Substitutions in a nanobody designed against an Aquirhabdus glutaredoxin family protein

The target was a glutaredoxin family protein from Aquirhabdus: MTWILYATQGCHLCENATLLLQQLAMARFVDWYHQDIIDLAQEETERLGLFIPVLKIKHEEHHWPFSLVELIQWHQEQHQTAVQIPSEILKSTD

The starting nanobody, numbered sequentially along its chain, was: QVQLVESGGGLVQAGDSLRLACAASGIKYPVQSMGWFRQAPGKEREYIARINLGGGTTYYADSVKGRYTISRDNAKNTAYLQMNSLKPEDTANYYCAAGRSFFFLESEEFYNYWGQGTQVTVSS

Predicted structure:
């Protein structure tokens, strides 16, 4: 499952969200990419522009602020299978 | 899986121009940005230019500003690096990189995919 971070250039909060997601991606827990809101239809650009960074997971949108702990929890909700989340990450996010 | 293939390298004389191309294939998720890095013998790899594929915004390292131009062809998933007024100090292995992010792209760690490099040699 690939997560989408809605963002745009010049958004300082989007940079903060990017650093959190990159931390999880470096640990290979999530796969994610940016969607620049300027590339969307005008109605979506205007809607999302009030709330960026916005993280889309499946059909749900999560508005900033969100924490590393929340990101881990959302990943766990999607992946209740044989994949083990290292205890080091769970401890560091509490 | 995304694969990046660089082309256009070679041996040229000082003052010449070259155009490098970087073609991305195997796209399953959007590539948001493409960039060029270079590594001269005995030196660390350095960032030289990048382009955001969605909006087309370009950025350049000071060392190449005014001489290099990065551009794109989104239909071909290809970025180009036009290098003009080449100097012997531009001699390096040139690497294309692509990322699914458009922040922090002077840093290698924010690029997800890398080409194998193409050699550019500028003789005096």
């Amino acid at each position: 499952m690939t997560w989408i971070l809605y963002a745009t250039q010049g958004c300082h909060l989007c940079e903060n969200a990017t650093l959190l997601l990159q931390q999880l991606a470096m640990a290979r827990f999530v796969d994610w990419y940016h969607q620049d809101i300027i590339d969307l239809a005008q109605e979506e650009t205007e809607r999302l522009g009030l709330f960026i960074p916005v993280l889309k997971i499946k059909h749900e949108e999560h508005h900033w602020p969100f924490s590393l702990v929340e990101l881990i929890q959302w990943h766990q909700e999607q992946h209740q299978t044989a994949v083990q989340i290292p205890s080091e990450i769970l401890k560091s996010t509490d | 899986q995304v694969q990046l293939v660089e082309s256009g390298g070679g041996l040229v004389q000082a003052g010449d121009s070259l155009r490098l191309a970087c073609a991305a294939s195997g796209i399953k998720y959007p590539v948001q940005s493409m960039g060029w890095f270079r590594q001269a013998p005995g030196k660390e790899r350095e960032y030289i230019a990048r382009i955001n594929l969605g909006g087309g915004t370009t950025y350049y390292a000071d060392s190449v500003k005014g001489r290099y131009t990065i551009s794109r062809d989104n239909a071909k998933n290809t970025a180009y690096l036009q290098m003009n007024s080449l100097k012997p100090e531009d001699t390096a292995n040139y690497y294309c990189a692509a990322g699914r992010s458009f922040f922090f792209l002077e840093s290698e760690e924010f690029y997800n995919y890398w080409g194998q490099g193409t050699q550019v040699t500028v003789s005096s």

Every structure and outcome here was predicted by computer, and none was measured in an experiment.

The first mutant put lysine in place of Phe102, in the nanobody's CDR3 loop. That phenylalanine lay against the target's Ala7, Thr8, Gln9, His34 and Asp36, while its backbone hydrogen-bonded to Gln9 and His34. The substitution was expected to reduce affinity greatly. No reliable complex emerged, perhaps because a charged amine is costly to enclose here, even with Asp36 nearby.

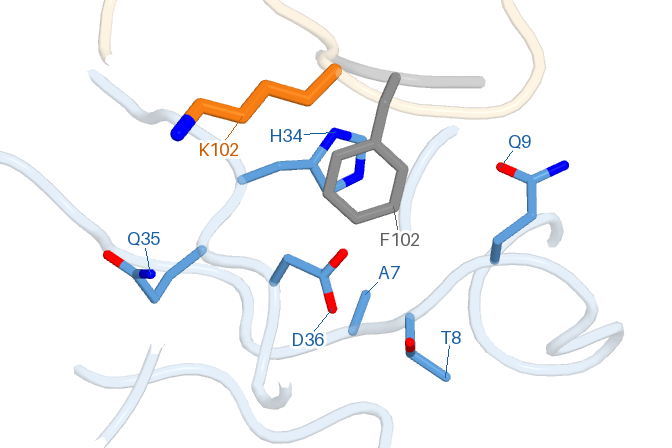
Lysine in place of Phe102 near the target's Gln9, His34 and Asp36, with the old side chain gray, the new one orange and target residues blue. Dashes in these pictures mark polar contacts in a single prediction; only those that persist from model to model count as bonds in the text.

Next door, arginine went in place of Phe103, whose ring touched the target's His34 and the helical residues Cys14, Glu15 and Thr18. A large reduction in affinity was expected. The binder could not be placed with confidence, suggesting that possible pairing with Glu15 was no replacement for a nonpolar ring between helix and strand.

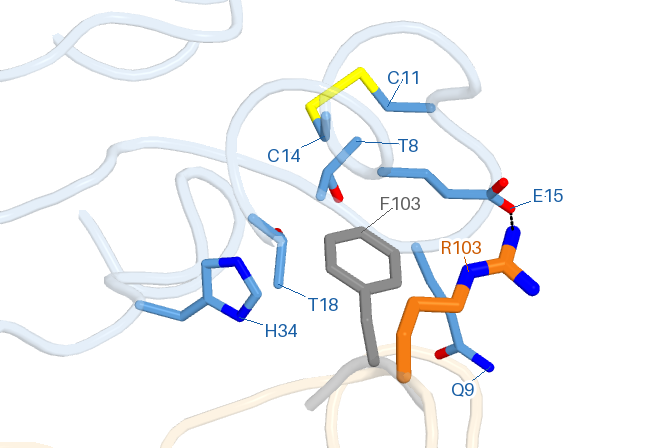
Arginine in place of Phe103, beside the target's Cys14, Glu15, Thr18 and His34.

In CDR2, leucine in place of Tyr59 altered a residue that only grazed the target's Gln9. Expected affinity stayed about the same. Leucine made no lasting contact, so there was probably little to lose. The starting design remained the best design so far.

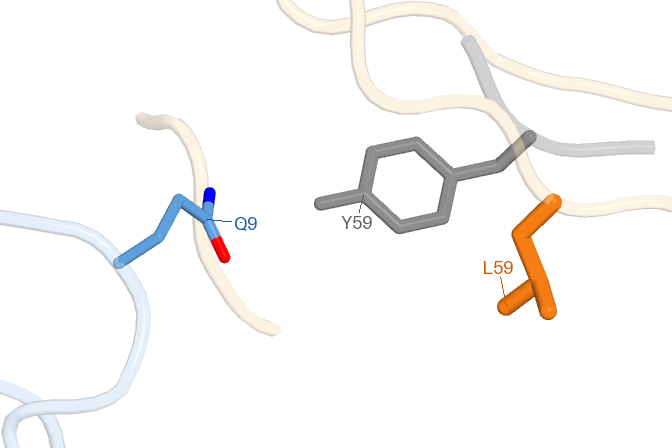
Leucine in place of Tyr59, with the target's Gln9.

Then came methionine in place of Phe102, the ring lying between the target's Ala7 to Gln9 stretch and His34 and Asp36. This was expected to enhance affinity, and the mutant became the best design so far. Methionine kept the same neighbours and backbone hydrogen bonds. Elsewhere in the binder, Phe103 reached the target's Ala7, and Ser101 lost its hydrogen bond to His34. A flexible, nonpolar chain may have fitted this site more comfortably than a rigid ring.

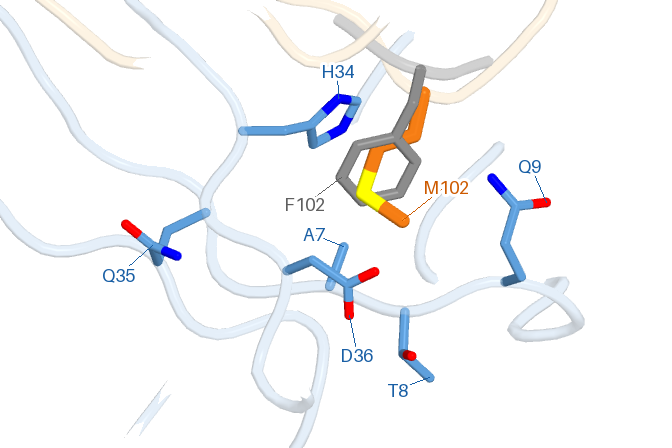
Methionine in place of Phe102, among the target's Ala7, Thr8, Gln9, His34 and Asp36.

With Met102 carried forward, the next mutant had phenylalanine in place of Ser101, which now only brushed the target's Thr18, Trp32 and His34. Affinity was expected to change little, and serine stayed. The ring did settle against the target's Trp32, Tyr33 and His34, but that added contact brought no evident benefit.

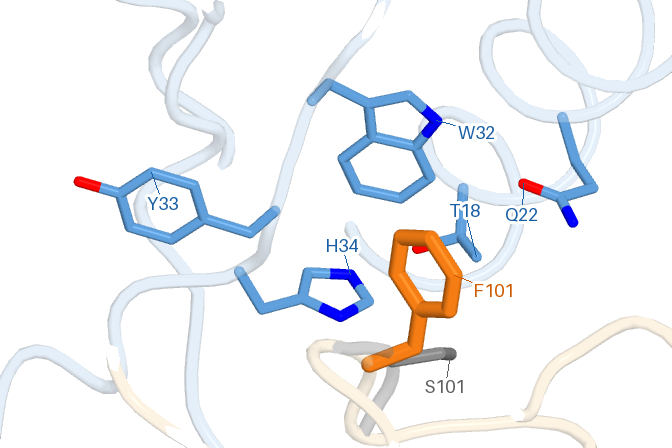
Phenylalanine in place of Ser101, near the target's Trp32, Tyr33 and His34.

Another mutant combined arginine in place of Pro30, in CDR1, with serine in place of Phe103. The proline rested on the target's Tyr33, and the phenylalanine on Ala7, Cys14, Glu15, Thr18 and His34. Together they were expected to reduce affinity sharply. The model found no convincing arrangement. Serine would leave much of the ring's space empty, though losing the rigid proline could also have mattered.

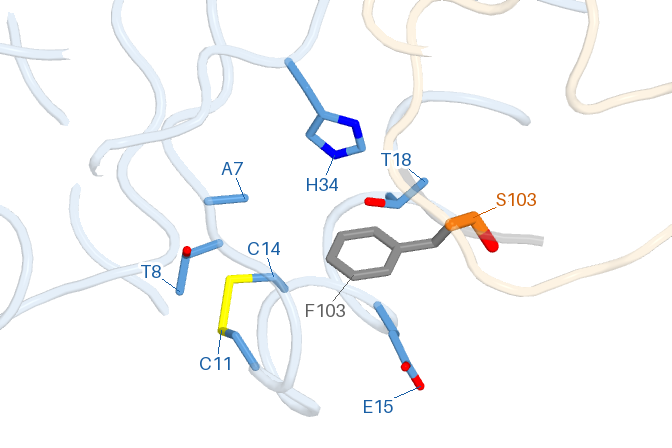
Serine in place of Phe103, laid onto the earlier design's pose near the target's Cys14, Glu15, Thr18 and His34.

Tyrosine in place of Met102 returned a ring to the site formed by the target's Ala7, Thr8, Gln9, His34 and Asp36. Expected affinity fell steeply. Tyrosine hydrogen-bonded to the backbone of Ala7 and Thr8, but its packing against Ala7 and its own backbone bond to Gln9 were missing, and the binder's Phe103 also left Ala7. Since phenylalanine had been tolerated, the extra hydroxyl probably forced the loop to sit differently. New hydrogen bonds need not repay the fit they disturb.

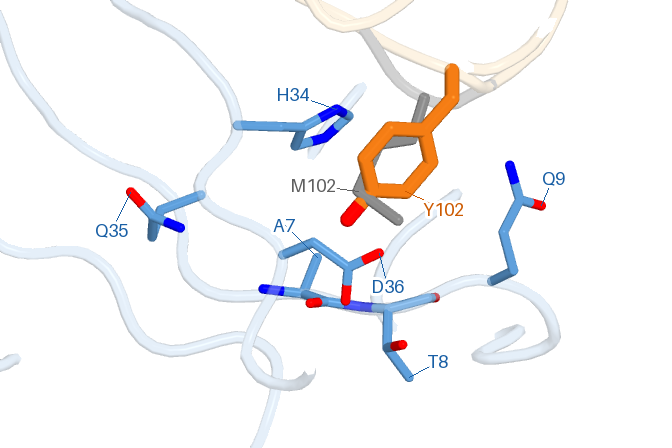
Tyrosine in place of Met102, beside the target's Ala7, Thr8, Gln9 and His34.

The following mutant paired tyrosine in place of Asn52, in CDR2, with leucine in place of Arg100, in CDR3. The asparagine scarcely reached the target's Gln9. The arginine formed a salt bridge with Asp31, hydrogen-bonded to the backbone of Trp32, lay against Trp32 and Tyr33, and made a backbone-to-backbone hydrogen bond with His34. The pair was expected to enhance affinity greatly, giving a new best design so far.

Tyr52 now leaned on Gln9. Leu100 kept the Tyr33 contact and the His34 bond while giving up Asp31 and Trp32, and the binder's Phe103 slipped off Ala7. Better nonpolar packing may have outweighed the lost salt bridge, but neither substitution was tried alone, so the credit could not be divided.

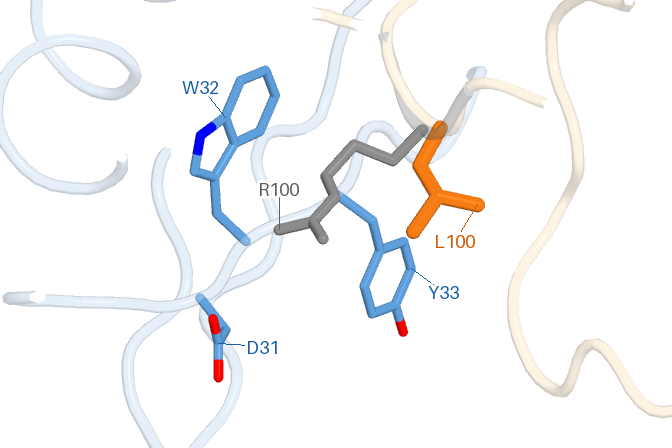
Leucine in place of Arg100, with the target's Asp31, Trp32 and Tyr33.

On that background of Tyr52, Leu100 and Met102, aspartate went in place of Leu100, which touched the target's Tyr33 and shared a backbone bond with His34. The expectation was a severe reduction in affinity. No dependable binding geometry appeared. A short, charged side chain would cover Tyr33 poorly and might be repelled by the target's Asp31.

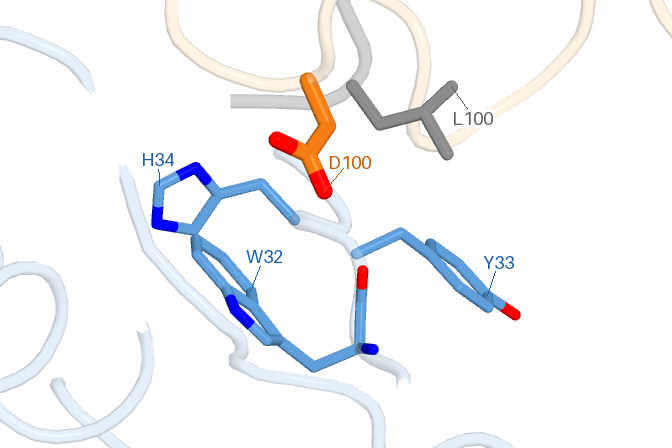
Aspartate in place of Leu100, laid onto the earlier design's pose beside the target's Trp32, Tyr33 and His34.

Histidine in place of Phe103 was then combined with leucine in place of Phe110. The former phenylalanine contacted the target's Cys14, Glu15, Thr18 and His34, and the latter its Thr18 and Gln22. This mutant was expected to reduce affinity by a wide margin. Its placement on the target was uncertain. One ring had become more polar and the other had gone, and either change might have loosened the hold on the helix.

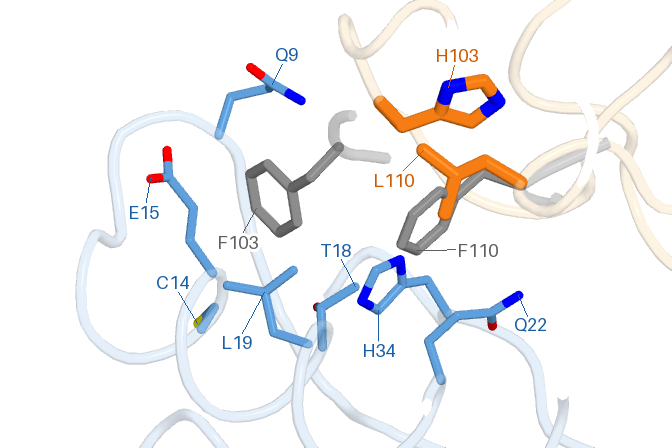
Histidine in place of Phe103 and leucine in place of Phe110, laid onto the earlier design's pose near the target's Glu15, Thr18 and Gln22.

Serine in place of Gly54 changed a CDR2 residue with no consistent target contact. It was expected to leave affinity essentially unchanged, and was not kept. Serine just skimmed the target's Asp36, Ile38 and Asp39, presumably too lightly to matter.

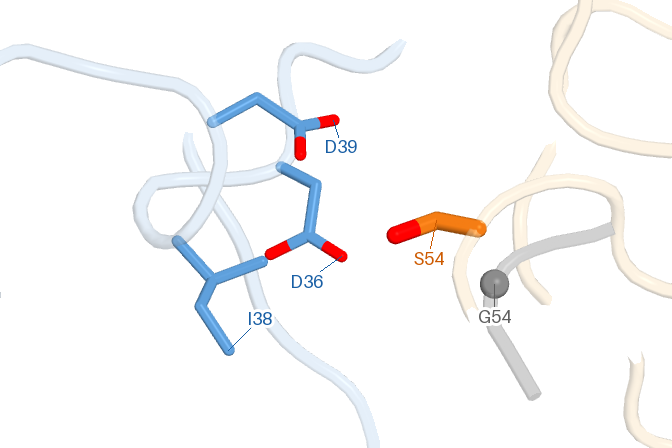
Serine in place of Gly54, near the target's Asp36, Ile38 and Asp39.

Asparagine in place of Leu100 revisited the residue that lay on the target's Tyr33 and bonded to the backbone of His34. Much reduced affinity was expected. Both contacts survived, so they did not explain the result. Asparagine is uncharged and roughly leucine's size, which suggested that the position needed a nonpolar surface, something leucine offers and arginine's long stem partly supplies.

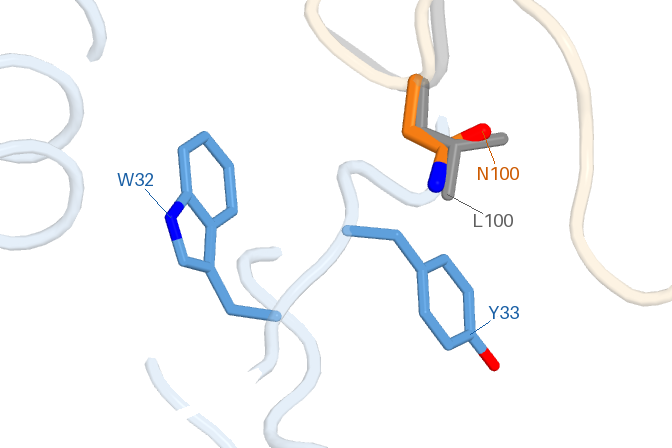
Asparagine in place of Leu100, beside the target's Trp32 and Tyr33.

Tryptophan in place of Phe110 enlarged the CDR3 ring that met the target's Thr18 and Gln22. This was expected to reduce affinity. Tryptophan kept those contacts and added Leu19, but the binder lost the backbone hydrogen bonds from Leu100 to the target's His34 and from Glu109 to its Gln22. The extra bulk may have nudged the loop out of position.

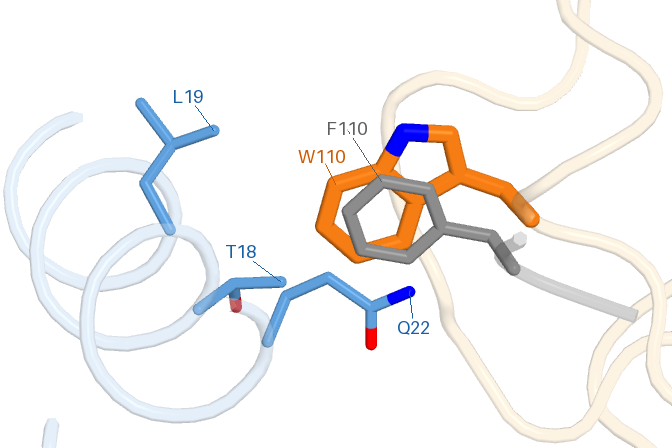
Tryptophan in place of Phe110, against the target's Thr18, Leu19 and Gln22.

A further mutant carried tryptophan in place of Tyr52 and valine in place of Met102. Both original residues touched the target's Gln9, and methionine also reached Ala7, Thr8, His34 and Asp36. Affinity was expected to drop substantially. The prediction did not settle on a trustworthy complex. Short, branched valine may have underfilled its site, or tryptophan may have crowded Gln9; the pair could not distinguish these explanations.

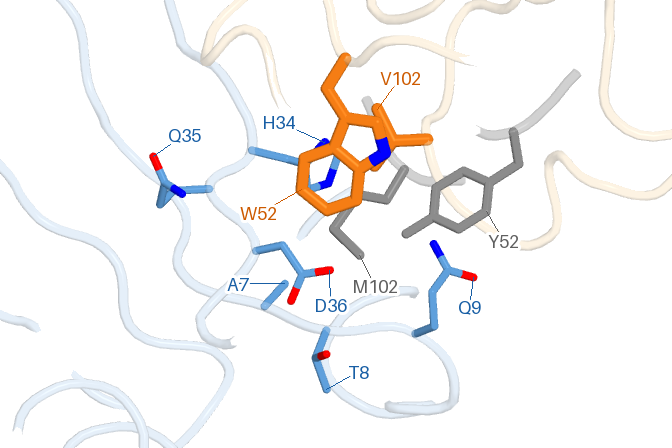
Tryptophan in place of Tyr52 and valine in place of Met102, with the target's Gln9, His34 and Asp36.

Back in CDR1, glutamine went in place of Tyr29, which lay against the target's Thr2 and Tyr33. Enhanced affinity was expected, and this became the best design so far. Glutamine retained only Tyr33, so the contacts offered no clear reason for the gain. A slimmer, flexible side chain may simply have sat more easily at this edge.

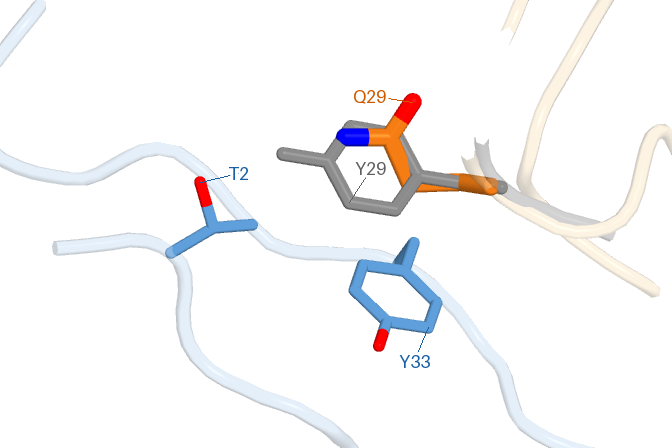
Glutamine in place of Tyr29, with the target's Thr2 and Tyr33.

From there, phenylalanine in place of Gln29 was paired with aspartate in place of Phe103. The glutamine touched the target's Tyr33, while Phe103 met Ala7, Cys14, Glu15, Thr18 and His34. The combination was expected to reduce affinity drastically. No credible docked structure resulted. Aspartate would remove a ring and bring negative charge near Glu15, a plausible cause, though the substitution at 29 could have contributed.

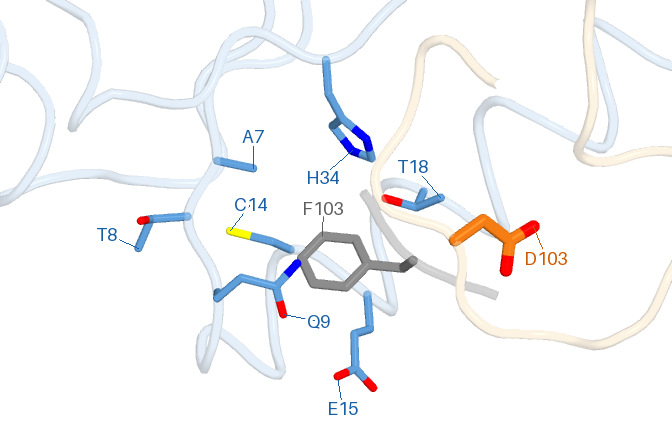
Aspartate in place of Phe103, laid onto the earlier design's pose near the target's Cys14, Glu15, Thr18 and His34.

Leucine in place of Phe104 changed the CDR3 residue spanning Glu15, Thr18 and Leu19 on the target's helix. The expected reduction in affinity was large. Leucine touched only Leu19, although the binder's Tyr52 gained a hydrogen bond to the target's Asp36. Being nonpolar was apparently insufficient without the ring's reach and breadth.

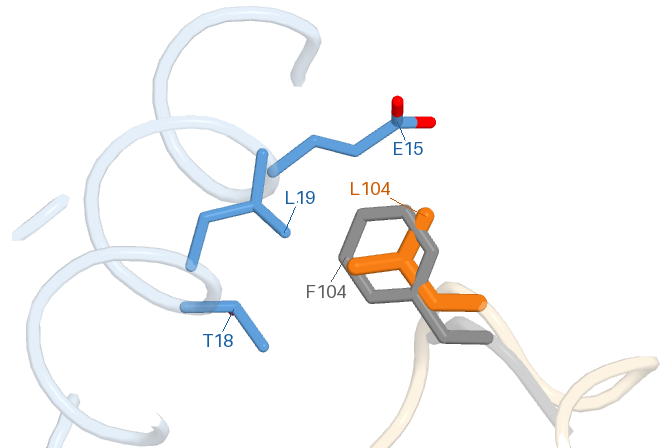
Leucine in place of Phe104, beside the target's Glu15, Thr18 and Leu19.

The best design overall therefore carried Gln29, Tyr52, Leu100 and Met102. Its interface was modelled with confidence, and its expected affinity was greatly enhanced over the start. Its sequence was: QVQLVESGGGLVQAGDSLRLACAASGIKQPVQSMGWFRQAPGKEREYIARIYLGGGTTYYADSVKGRYTISRDNAKNTAYLQMNSLKPEDTANYYCAAGLSMFFLESEEFYNYWGQGTQVTVSS

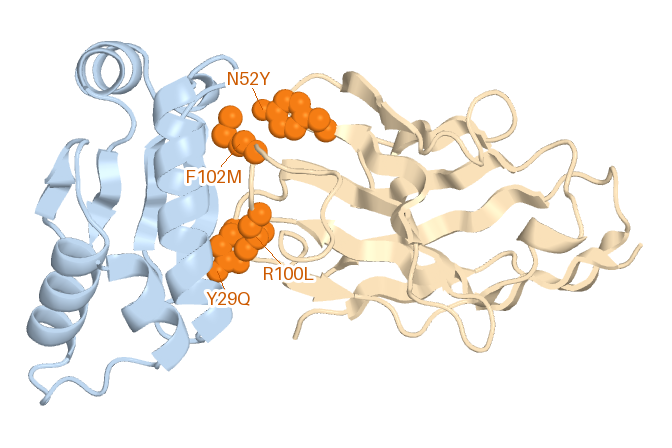
The whole final complex, with the target pale blue, the binder pale orange and the side chains that differ from the start as orange spheres.

So what did this target want from a binder? The predictions favored a largely nonpolar CDR3 spanning the target's helix and neighbouring strand. Along the strand, they favored leucine at binder position 100, against Tyr33, and flexible methionine at 102, between Gln9 and His34, with the backbones of both hydrogen-bonded to His34. Along the helix, they favored keeping phenylalanine at 103, 104 and 110, together covering Cys14, Glu15, Thr18, Leu19 and Gln22.

Around that core, the favored design set Gln29 and Pro30 against the target's Tyr33, and bonded Gln32 to the backbone of His34 and the backbone of Glu109 to Gln22. Its Tyr52 both touched and hydrogen-bonded to Gln9, though its separate value was never established. The substitutions tried at 54, 59 and 101 made little difference.

The predictions argued against short polar side chains at 100, lysine or tyrosine at 102, a smaller side chain at 104 and a larger one at 110. Every mutant that replaced Phe103 fared much worse, although only arginine was tried alone. Above all, they favored side chains that fitted while preserving CDR3's backbone hydrogen bonds, over those that merely added contacts.